The target is the ribosomal processing cysteine protease Prp from Bacillota.

Target sequence: MITVTLQRCPSGYIRRFTATGHSGYGEQGADIICAAVSAIAQTTIGSLQDLAGLSPDFALEDGHIWCQTSDPDDMAPEQYKIARTLTDSFALGCLQIQQSYGKKYVSVKEAIFT

Starting minibinder: SREETRARIRQYADELRRLVEEVRRALPNDSRGRVDPQEARHAISTAEDFLRRFGDVDDVDEEEFERLAPLALGVAPIIMALLRHILRRANQ

This is the structural model for those sequences.
């Protein structure tokens, strides 16, 4: 199972996301579902860099991904719009996988960014 | 059809294997430091997770195939795009 945690500012902006779970050796199908979450996480991080022009803090380790992006006050308004859209897209992708295959494989959780 | 889906997934698995090999070859020769090794390693690991299940699509159990084939068809192009992006940066 992969646990995805979305840490939101009061505005709803996702400042930090994590994806935690073991790759590949459990129940049948978990490996490809892990691959799907990992792929959209990596694309989101790359897009924050290349499309929003940001330098997020992140780690891409086996069974553990996290990304923390910039404070809204440190971004131009256009960067903020792009960054917020990208992290919202990540959240939607994870929710779609959860809905399609069940919380047994992907569980999306909400938290407050502090 | 099932056979068309199986053929498409087989093509994706073959392409993913090829791209993984190319990225592995390119990383030691990235003298310009254009590629973050952490990003490359994780993209390879993501591809290997896919290949663990669908590396030989004909060996996938029929019930698992029906359940997971839609996900395989959706995720493989994304992984290929990640690997191709890494290769483009390494070869700049």
């Amino acid at each position: 199972m992969i646990t995805v945690t979305l840490q939101r500012c009061p505005s709803g902006y996702i400042r930090r996301f994590t994806a935690t779970g073991h790759s590949g050796y459990g129940e049948q199908g978990a490996d490809i579902i892990c691959a799907a979450v990992s792929a959209i996480a990596q694309t989101t991080i790359g897009s924050l860099q290349d499309l929003a022009g940001l330098s997020p803090d992140f780690a891409l380790e086996d069974g553990h991904i996290w990304c923390q992006t910039s404070d809204p006050d440190d971004m131009a308004p256009e960067q903020y719009k792009i960054a917020r859209t990208l992290t919202d897209s990540f959240a939607l992708g994870c929710l779609q996988i959860q809905q399609s295959y069940g919380k047994k494989y992907v569980s999306v959780k909400e938290a407050i960014f502090t | 059809s099932r056979e068309e889906t199986r053929a498409r997934i087989r093509q994706y698995a073959d392409e993913l294997r090829r791209l993984v090999e190319e990225v592995r070859r390119a990383l030691p020769n990235d003298s310009r430091g254009r590629v973050d090794p952490q990003e490359a390693r994780h993209a390879i690991s993501t591809a290997e997770d896919f290949l663990r299940r669908f590396g030989d699509v004909d060996d996938v159990d029929e019930e698992e195939f029906e359940r997971l084939a839609p996900l395989a068809l959706g995720v493989a192009p994304i992984i290929m795009a990640l690997l191709r992006h890494i290769l483009r940066r390494a070869n700049q």

All structures and binding effects here are computed, and experiments might show something different.

Trial 1 makes the change L68F in the binder's third helix, where Leu68 rests against target Gly29, Ile32 and Tyr101. Predicted binding is much stronger, and this variant becomes the incumbent, the best design so far and the base for further changes. Phe68 keeps those contacts and adds target Gln28, Ile33 and Tyr105. The broad ring probably fills this patch more fully, outweighing the loss of a salt bridge between binder Arg53 and target Asp31.

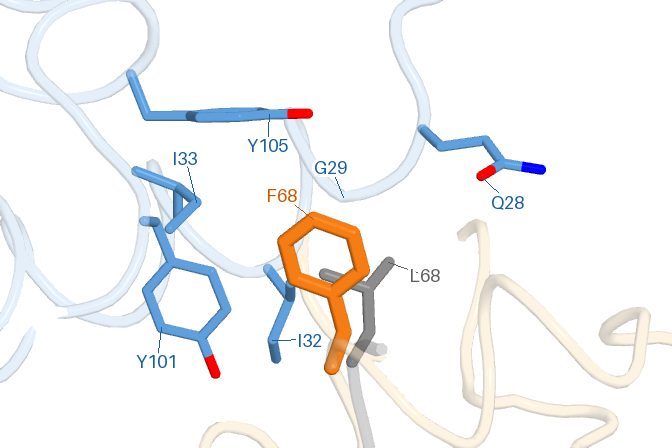
L68F, with the old side chain gray, the new one orange, and target Gln28, Gly29, Ile32, Ile33, Tyr101 and Tyr105 blue. Throughout, dashed lines are the polar contacts of just the one model drawn; some don't hold up in repeat predictions, and the text doesn't count them.

Trial 2, V75D, replaces a third-helix valine that touches target Ile32 and Ala36. The modelled interaction gets far weaker. The variant cannot be placed reliably on the target, plausibly because burying a carboxylate against nonpolar side chains strips it of water with nothing in return.

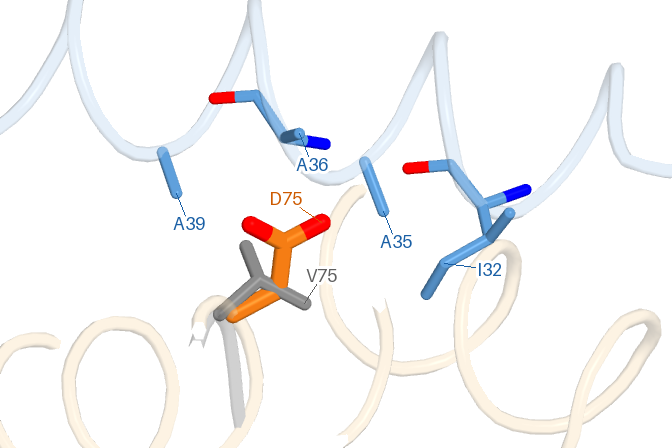
V75D, overlaid on the earlier design's pose, with target Ile32, Ala35, Ala36 and Ala39.

In trial 3 the change is E64R. Binder Glu64 lies against target Gln28 and hydrogen-bonds to the backbone of target Gly29. Predicted binding is much weaker. Arg64 only grazes target Glu27, and the likely cost is the backbone hydrogen bond, which glutamate can accept and arginine's side chain cannot.

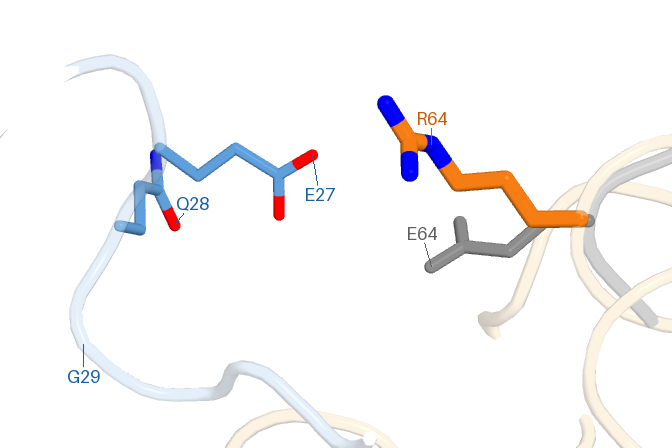
E64R beside target Glu27, Gln28 and Gly29.

Trial 4 tests L71F, at a third-helix leucine nestled among target Ile32, Ile33, Ala36 and Tyr101. The result is a far weaker modelled interaction. No dependable bound structure emerges, so the new contacts are unknown, but a rigid ring may be too bulky for a space that leucine already fills.

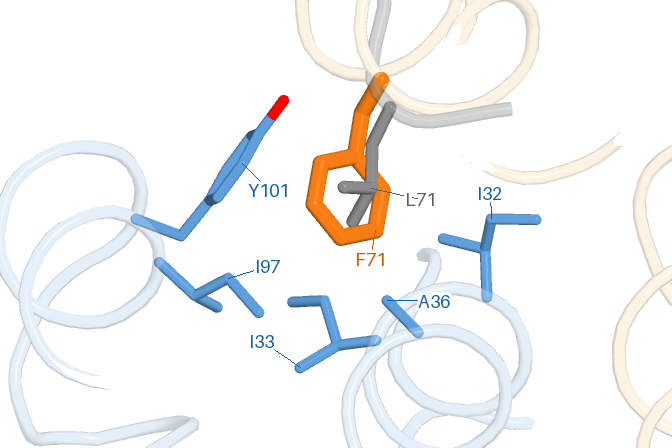
L71F among target Ile32, Ile33, Ala36, Ile97 and Tyr101.

Trial 5 introduces H85R toward the end of the third helix, where His85 only brushes target Asp50. Predicted binding is stronger, so H85R joins L68F in the incumbent. Arg85 lies over target Gly46, hydrogen-bonds to target Gln49 and forms a salt bridge with Asp50. Its length and positive charge appear to engage polar partners that histidine hardly reaches.

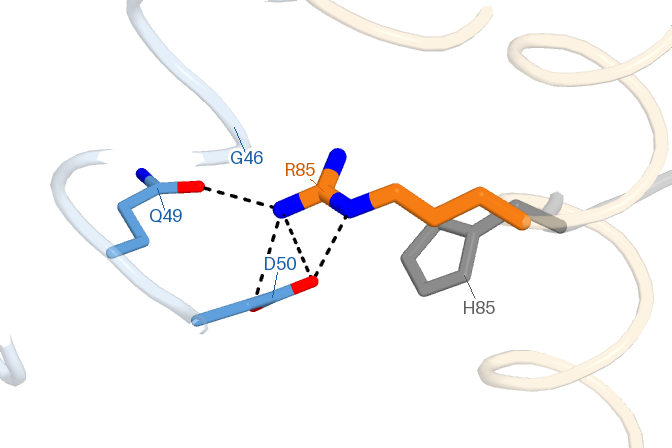
H85R with target Gly46, Gln49 and Asp50.

Trial 6, F68I, replaces the binder ring that spans target Gln28, Gly29, Ile32, Ile33, Tyr101 and Tyr105. Against the new incumbent, the modelled interaction gets much weaker. Ile68 reaches only target Ile32, which suggests that hydrophobicity is insufficient here without the size and shape to cover the patch.

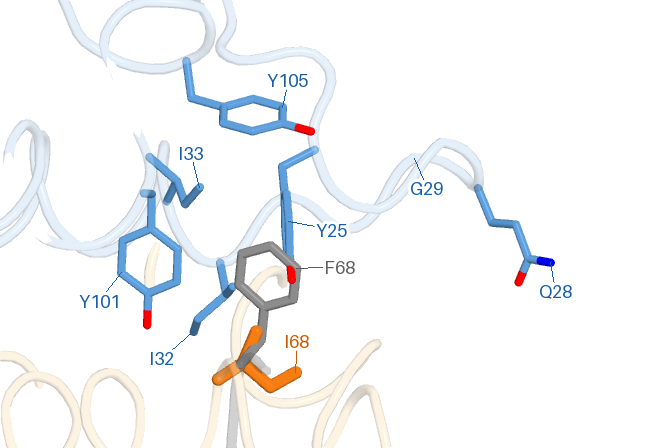
F68I with target Tyr25, Gln28, Gly29, Ile32, Ile33, Tyr101 and Tyr105.

Trial 7 moves to the binder's second helix with Q38W. Gln38 lies along target strand residues Phe58, Ala59 and Leu60, and hydrogen-bonds to the Leu60 backbone. Predicted binding is weaker. Despite its size, Trp38 makes only glancing contact with Leu60, so glutamine's flexible amide seems the better match for this strand.

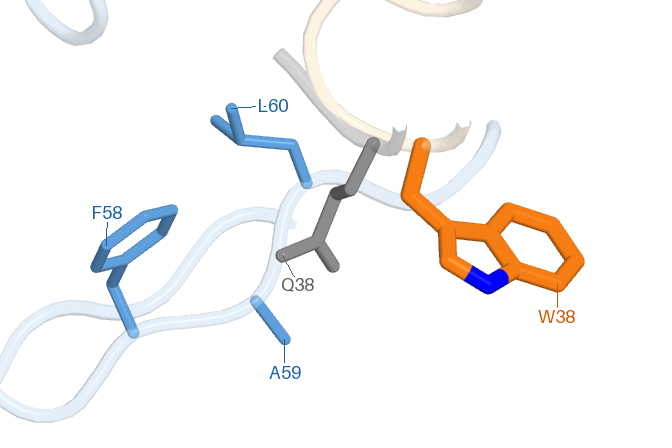
Q38W next to target Phe58, Ala59 and Leu60.

Trial 8, Q38Y, replaces the same glutamine, with its hydrogen bond and packing along the target strand. The modelled interaction weakens. Tyr38 finds no lasting contact with the target. Both aromatic replacements give up the backbone hydrogen bond, a likely shared cause.

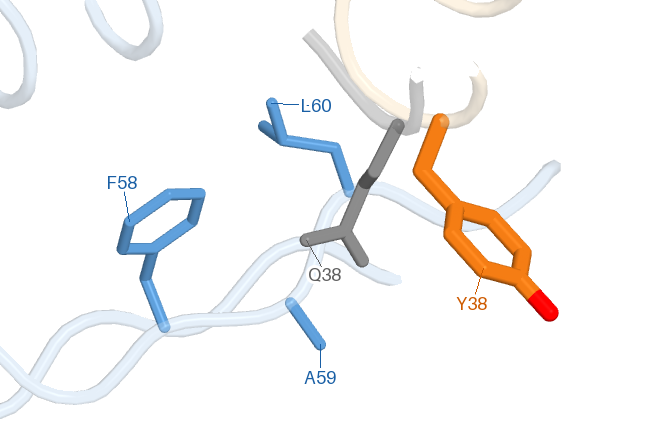
Q38Y next to target Phe58, Ala59 and Leu60.

In trial 9, F50D alters a second-helix phenylalanine that leans on target Ile32. Binding is predicted to be weaker. The binder's new aspartate still touches Ile32, but a small charged group is presumably a poorer partner for that hydrocarbon side chain. A new hydrogen bond from binder Arg67 to the backbone of target Tyr101 does not make up the difference.

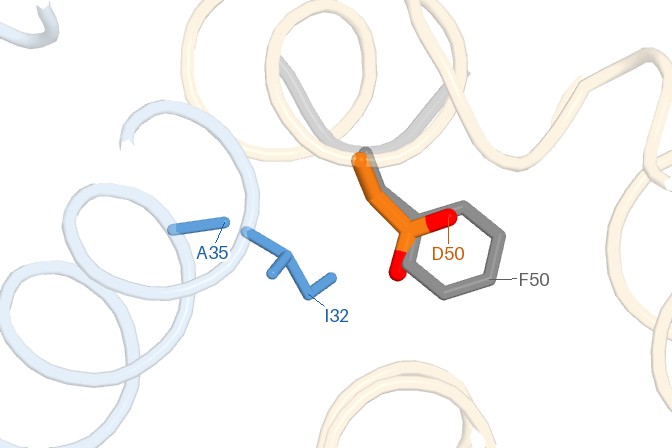
F50D near target Ile32 and Ala35.

Trial 10 makes the change F68N, at the phenylalanine covering the target patch around Ile32, Ile33 and Tyr101. Predicted binding is far weaker. Asn68 hydrogen-bonds to target Tyr25 and Tyr101 and touches Tyr25 and Ile32, but leaves much of the patch uncovered. Taken with leucine and isoleucine, this points to broad packing as the main benefit of phenylalanine.

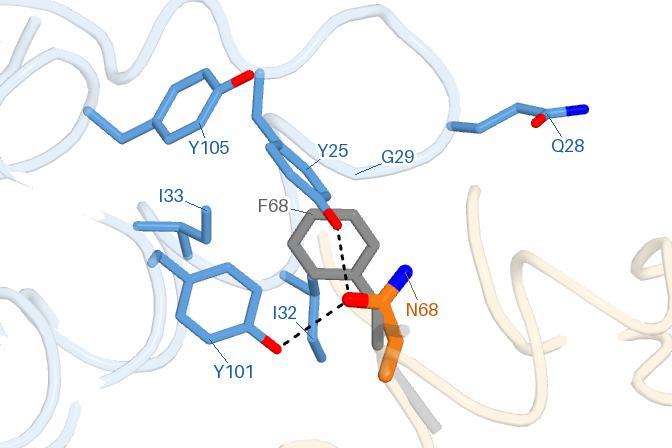
F68N with target Tyr25, Gln28, Gly29, Ile32, Ile33, Tyr101 and Tyr105.

Trial 11 is R67W, at a third-helix arginine whose backbone hydrogen-bonds to target Tyr101. The modelled interaction gets weaker. Trp67 keeps that bond and adds packing against Tyr101, while a backbone hydrogen bond from binder His42 to target Gln42 disappears elsewhere. The local contacts do not explain the result.

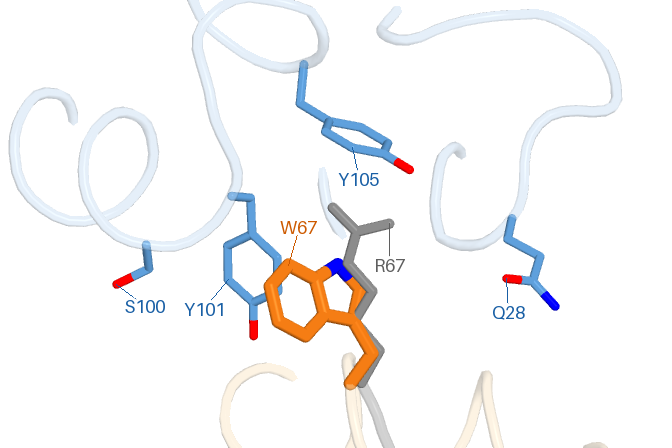
R67W with target Gln28, Ser100, Tyr101 and Tyr105.

Trial 12 tests R32S in a binder loop, where Arg32 has no persistent contact with the target. Predicted binding is essentially unchanged, and the incumbent stays. Ser32 also makes no lasting contact, as might be expected outside the interface.

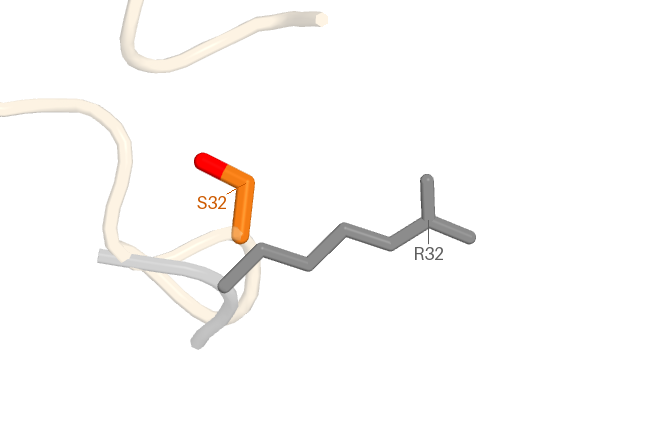
R32S, with no target residue near enough to be drawn.

Trial 13, R52E, reverses the charge of a second-helix arginine that touches target Asp31 and forms a salt bridge with it. Weaker predicted binding follows. Glu52 remains against Asp31, so an attraction has probably become a repulsion between carboxylates.

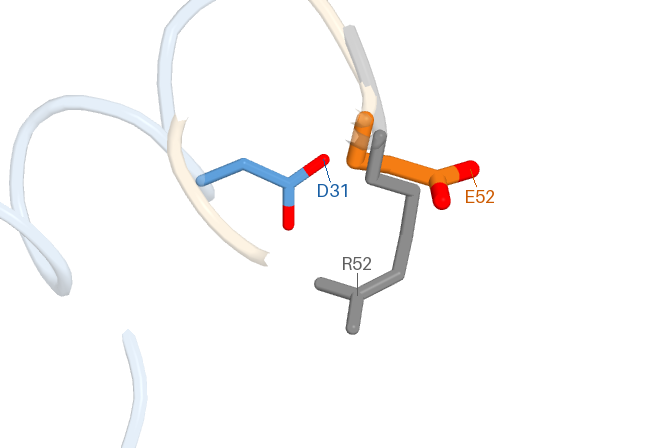
R52E beside target Asp31.

In trial 14, E64N replaces the binder glutamate that touches target Gln28 and bonds to the backbone of target Gly29. The modelled interaction becomes much weaker. Asn64 still touches Gln28 and now hydrogen-bonds to it, but the Gly29 bond is gone, as is binder Phe68's contact with Gln28. Arginine also loses the Gly29 bond, suggesting that this site needs glutamate's reach and carboxylate.

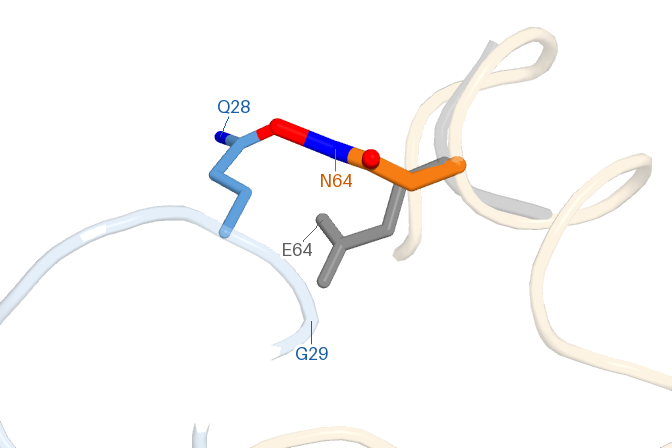
E64N beside target Gln28 and Gly29.

Trial 15 applies E63T to the neighboring binder glutamate, which only skims target Gln28. Predicted binding holds about level, and the change is not kept. Thr63 touches Gln28 just as lightly, so this position seems peripheral. Added contacts between binder Arg67 and target Tyr101 bring no evident benefit.

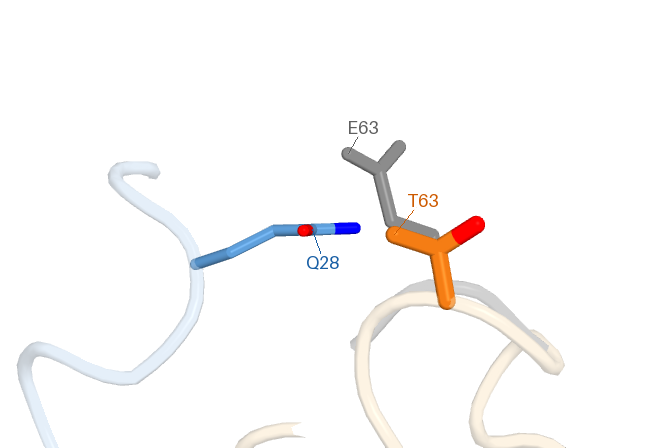
E63T near target Gln28.

Trial 16, L82N, replaces a third-helix leucine lying against target Ala39 and Gln42. The modelled interaction gets stronger, and L82N enters the incumbent alongside L68F and H85R. Asn82 keeps the Gln42 contact and hydrogen-bonds to target Thr43 and the Ala39 backbone. Meanwhile, Gln42 trades hydrogen bonds with binder His42 and Thr46 for one with the backbone of binder Glu39. The small amide probably satisfies polar groups that leucine could only cover.

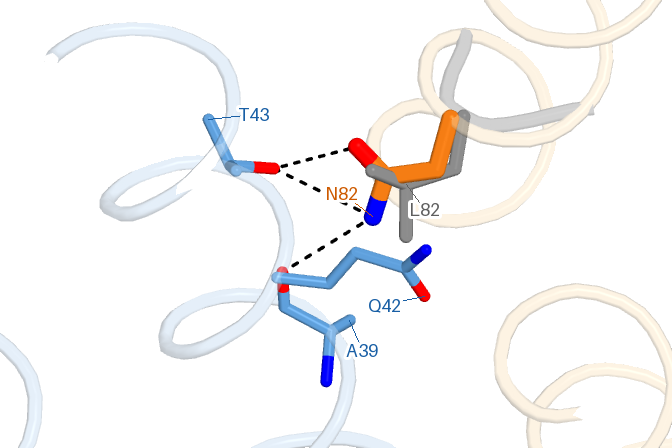
L82N with target Ala39, Gln42 and Thr43.

Trial 17 tests H42F in the second helix, where His42 sits against target Gln42, Leu60 and Ile65. There is no appreciable change in predicted binding, so histidine stays. Phe42 retains these contacts and adds target Ser38, suggesting that either ring supplies adequate packing.

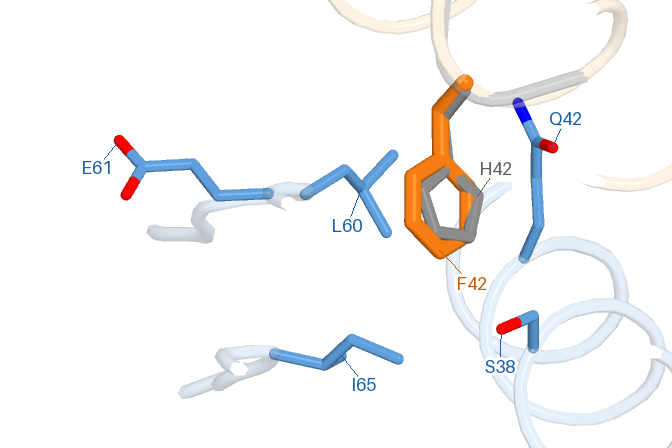
H42F among target Ser38, Gln42, Leu60, Glu61 and Ile65.

In trial 18 the change is V75N, at the binder valine facing target Ile32 and Ala36. Predicted binding is much weaker, and the variant has no trustworthy placement on the target. Because neutral asparagine fares like aspartate, charge alone is unlikely to be the cause. Both put a polar group where a compact nonpolar one appears necessary.

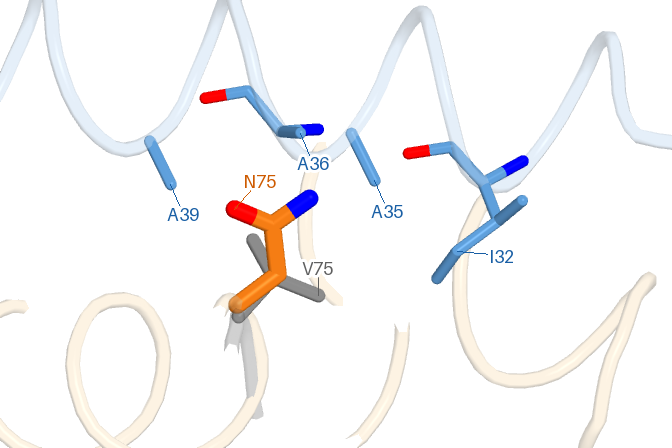
V75N, overlaid on the earlier design's pose, with target Ile32, Ala35, Ala36 and Ala39.

Trial 19, D49S, alters a second-helix aspartate that touches target Ala35 and sits near the like charge of target Asp31. The modelled interaction stays about the same, and the incumbent is retained. Ser49 scarcely reaches either residue. Relief from repulsion may be offset by lost packing, or neither may matter much.

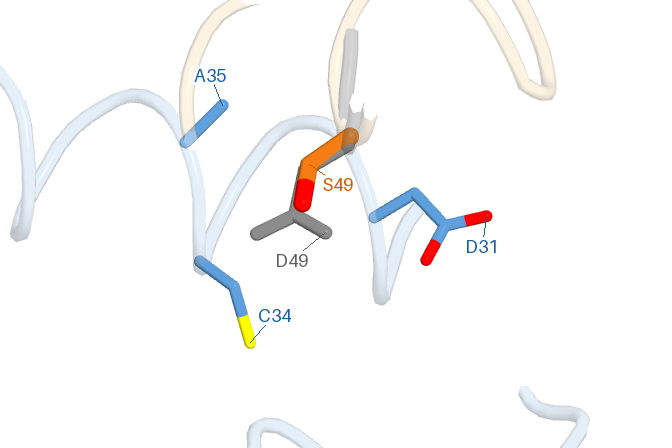
D49S near target Asp31, Cys34 and Ala35.

The best design in the series carries L68F, H85R and L82N, and its predicted binding is much stronger than that of the starting design.

Final sequence: SREETRARIRQYADELRRLVEEVRRALPNDSRGRVDPQEARHAISTAEDFLRRFGDVDDVDEEEFERFAPLALGVAPIIMANLRRILRRANQ

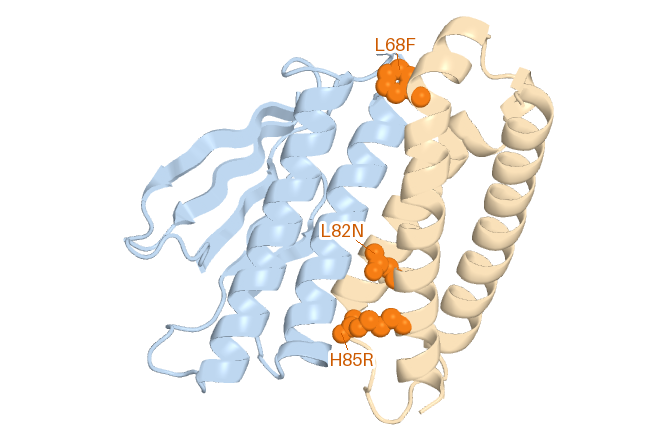
The final complex, with the target pale blue, the binder pale orange, and the changed side chains Phe68, Asn82 and Arg85 as orange spheres.

Against Prp, the predictions favor a binder that closely covers the nonpolar surface formed by target Ile32, Ile33, Ala36 and Tyr101. That means a broad aromatic ring at binder position 68, leucine at 71 and a compact hydrophobic residue at 75, supported by Phe50. They disfavor smaller side chains at 68, phenylalanine at 71, and the polar or charged replacements tried at 50, 68 and 75.

Around this core, the predictions favor well-matched polar groups. Binder Glu64 and Gln38 bond to the target backbone at Gly29 and Leu60, respectively, and binder Asn82 engages target Ala39 and Thr43. Binder Arg52 pairs with target Asp31, while binder Arg85 and Arg89 pair with target Asp50. The changes to avoid are losing the glutamate at 64, reversing the charge at 52, and placing large aromatics at 38 or 67. Binder positions 32, 42, 49 and 63 each tolerate the one replacement tried, with little effect on predicted binding.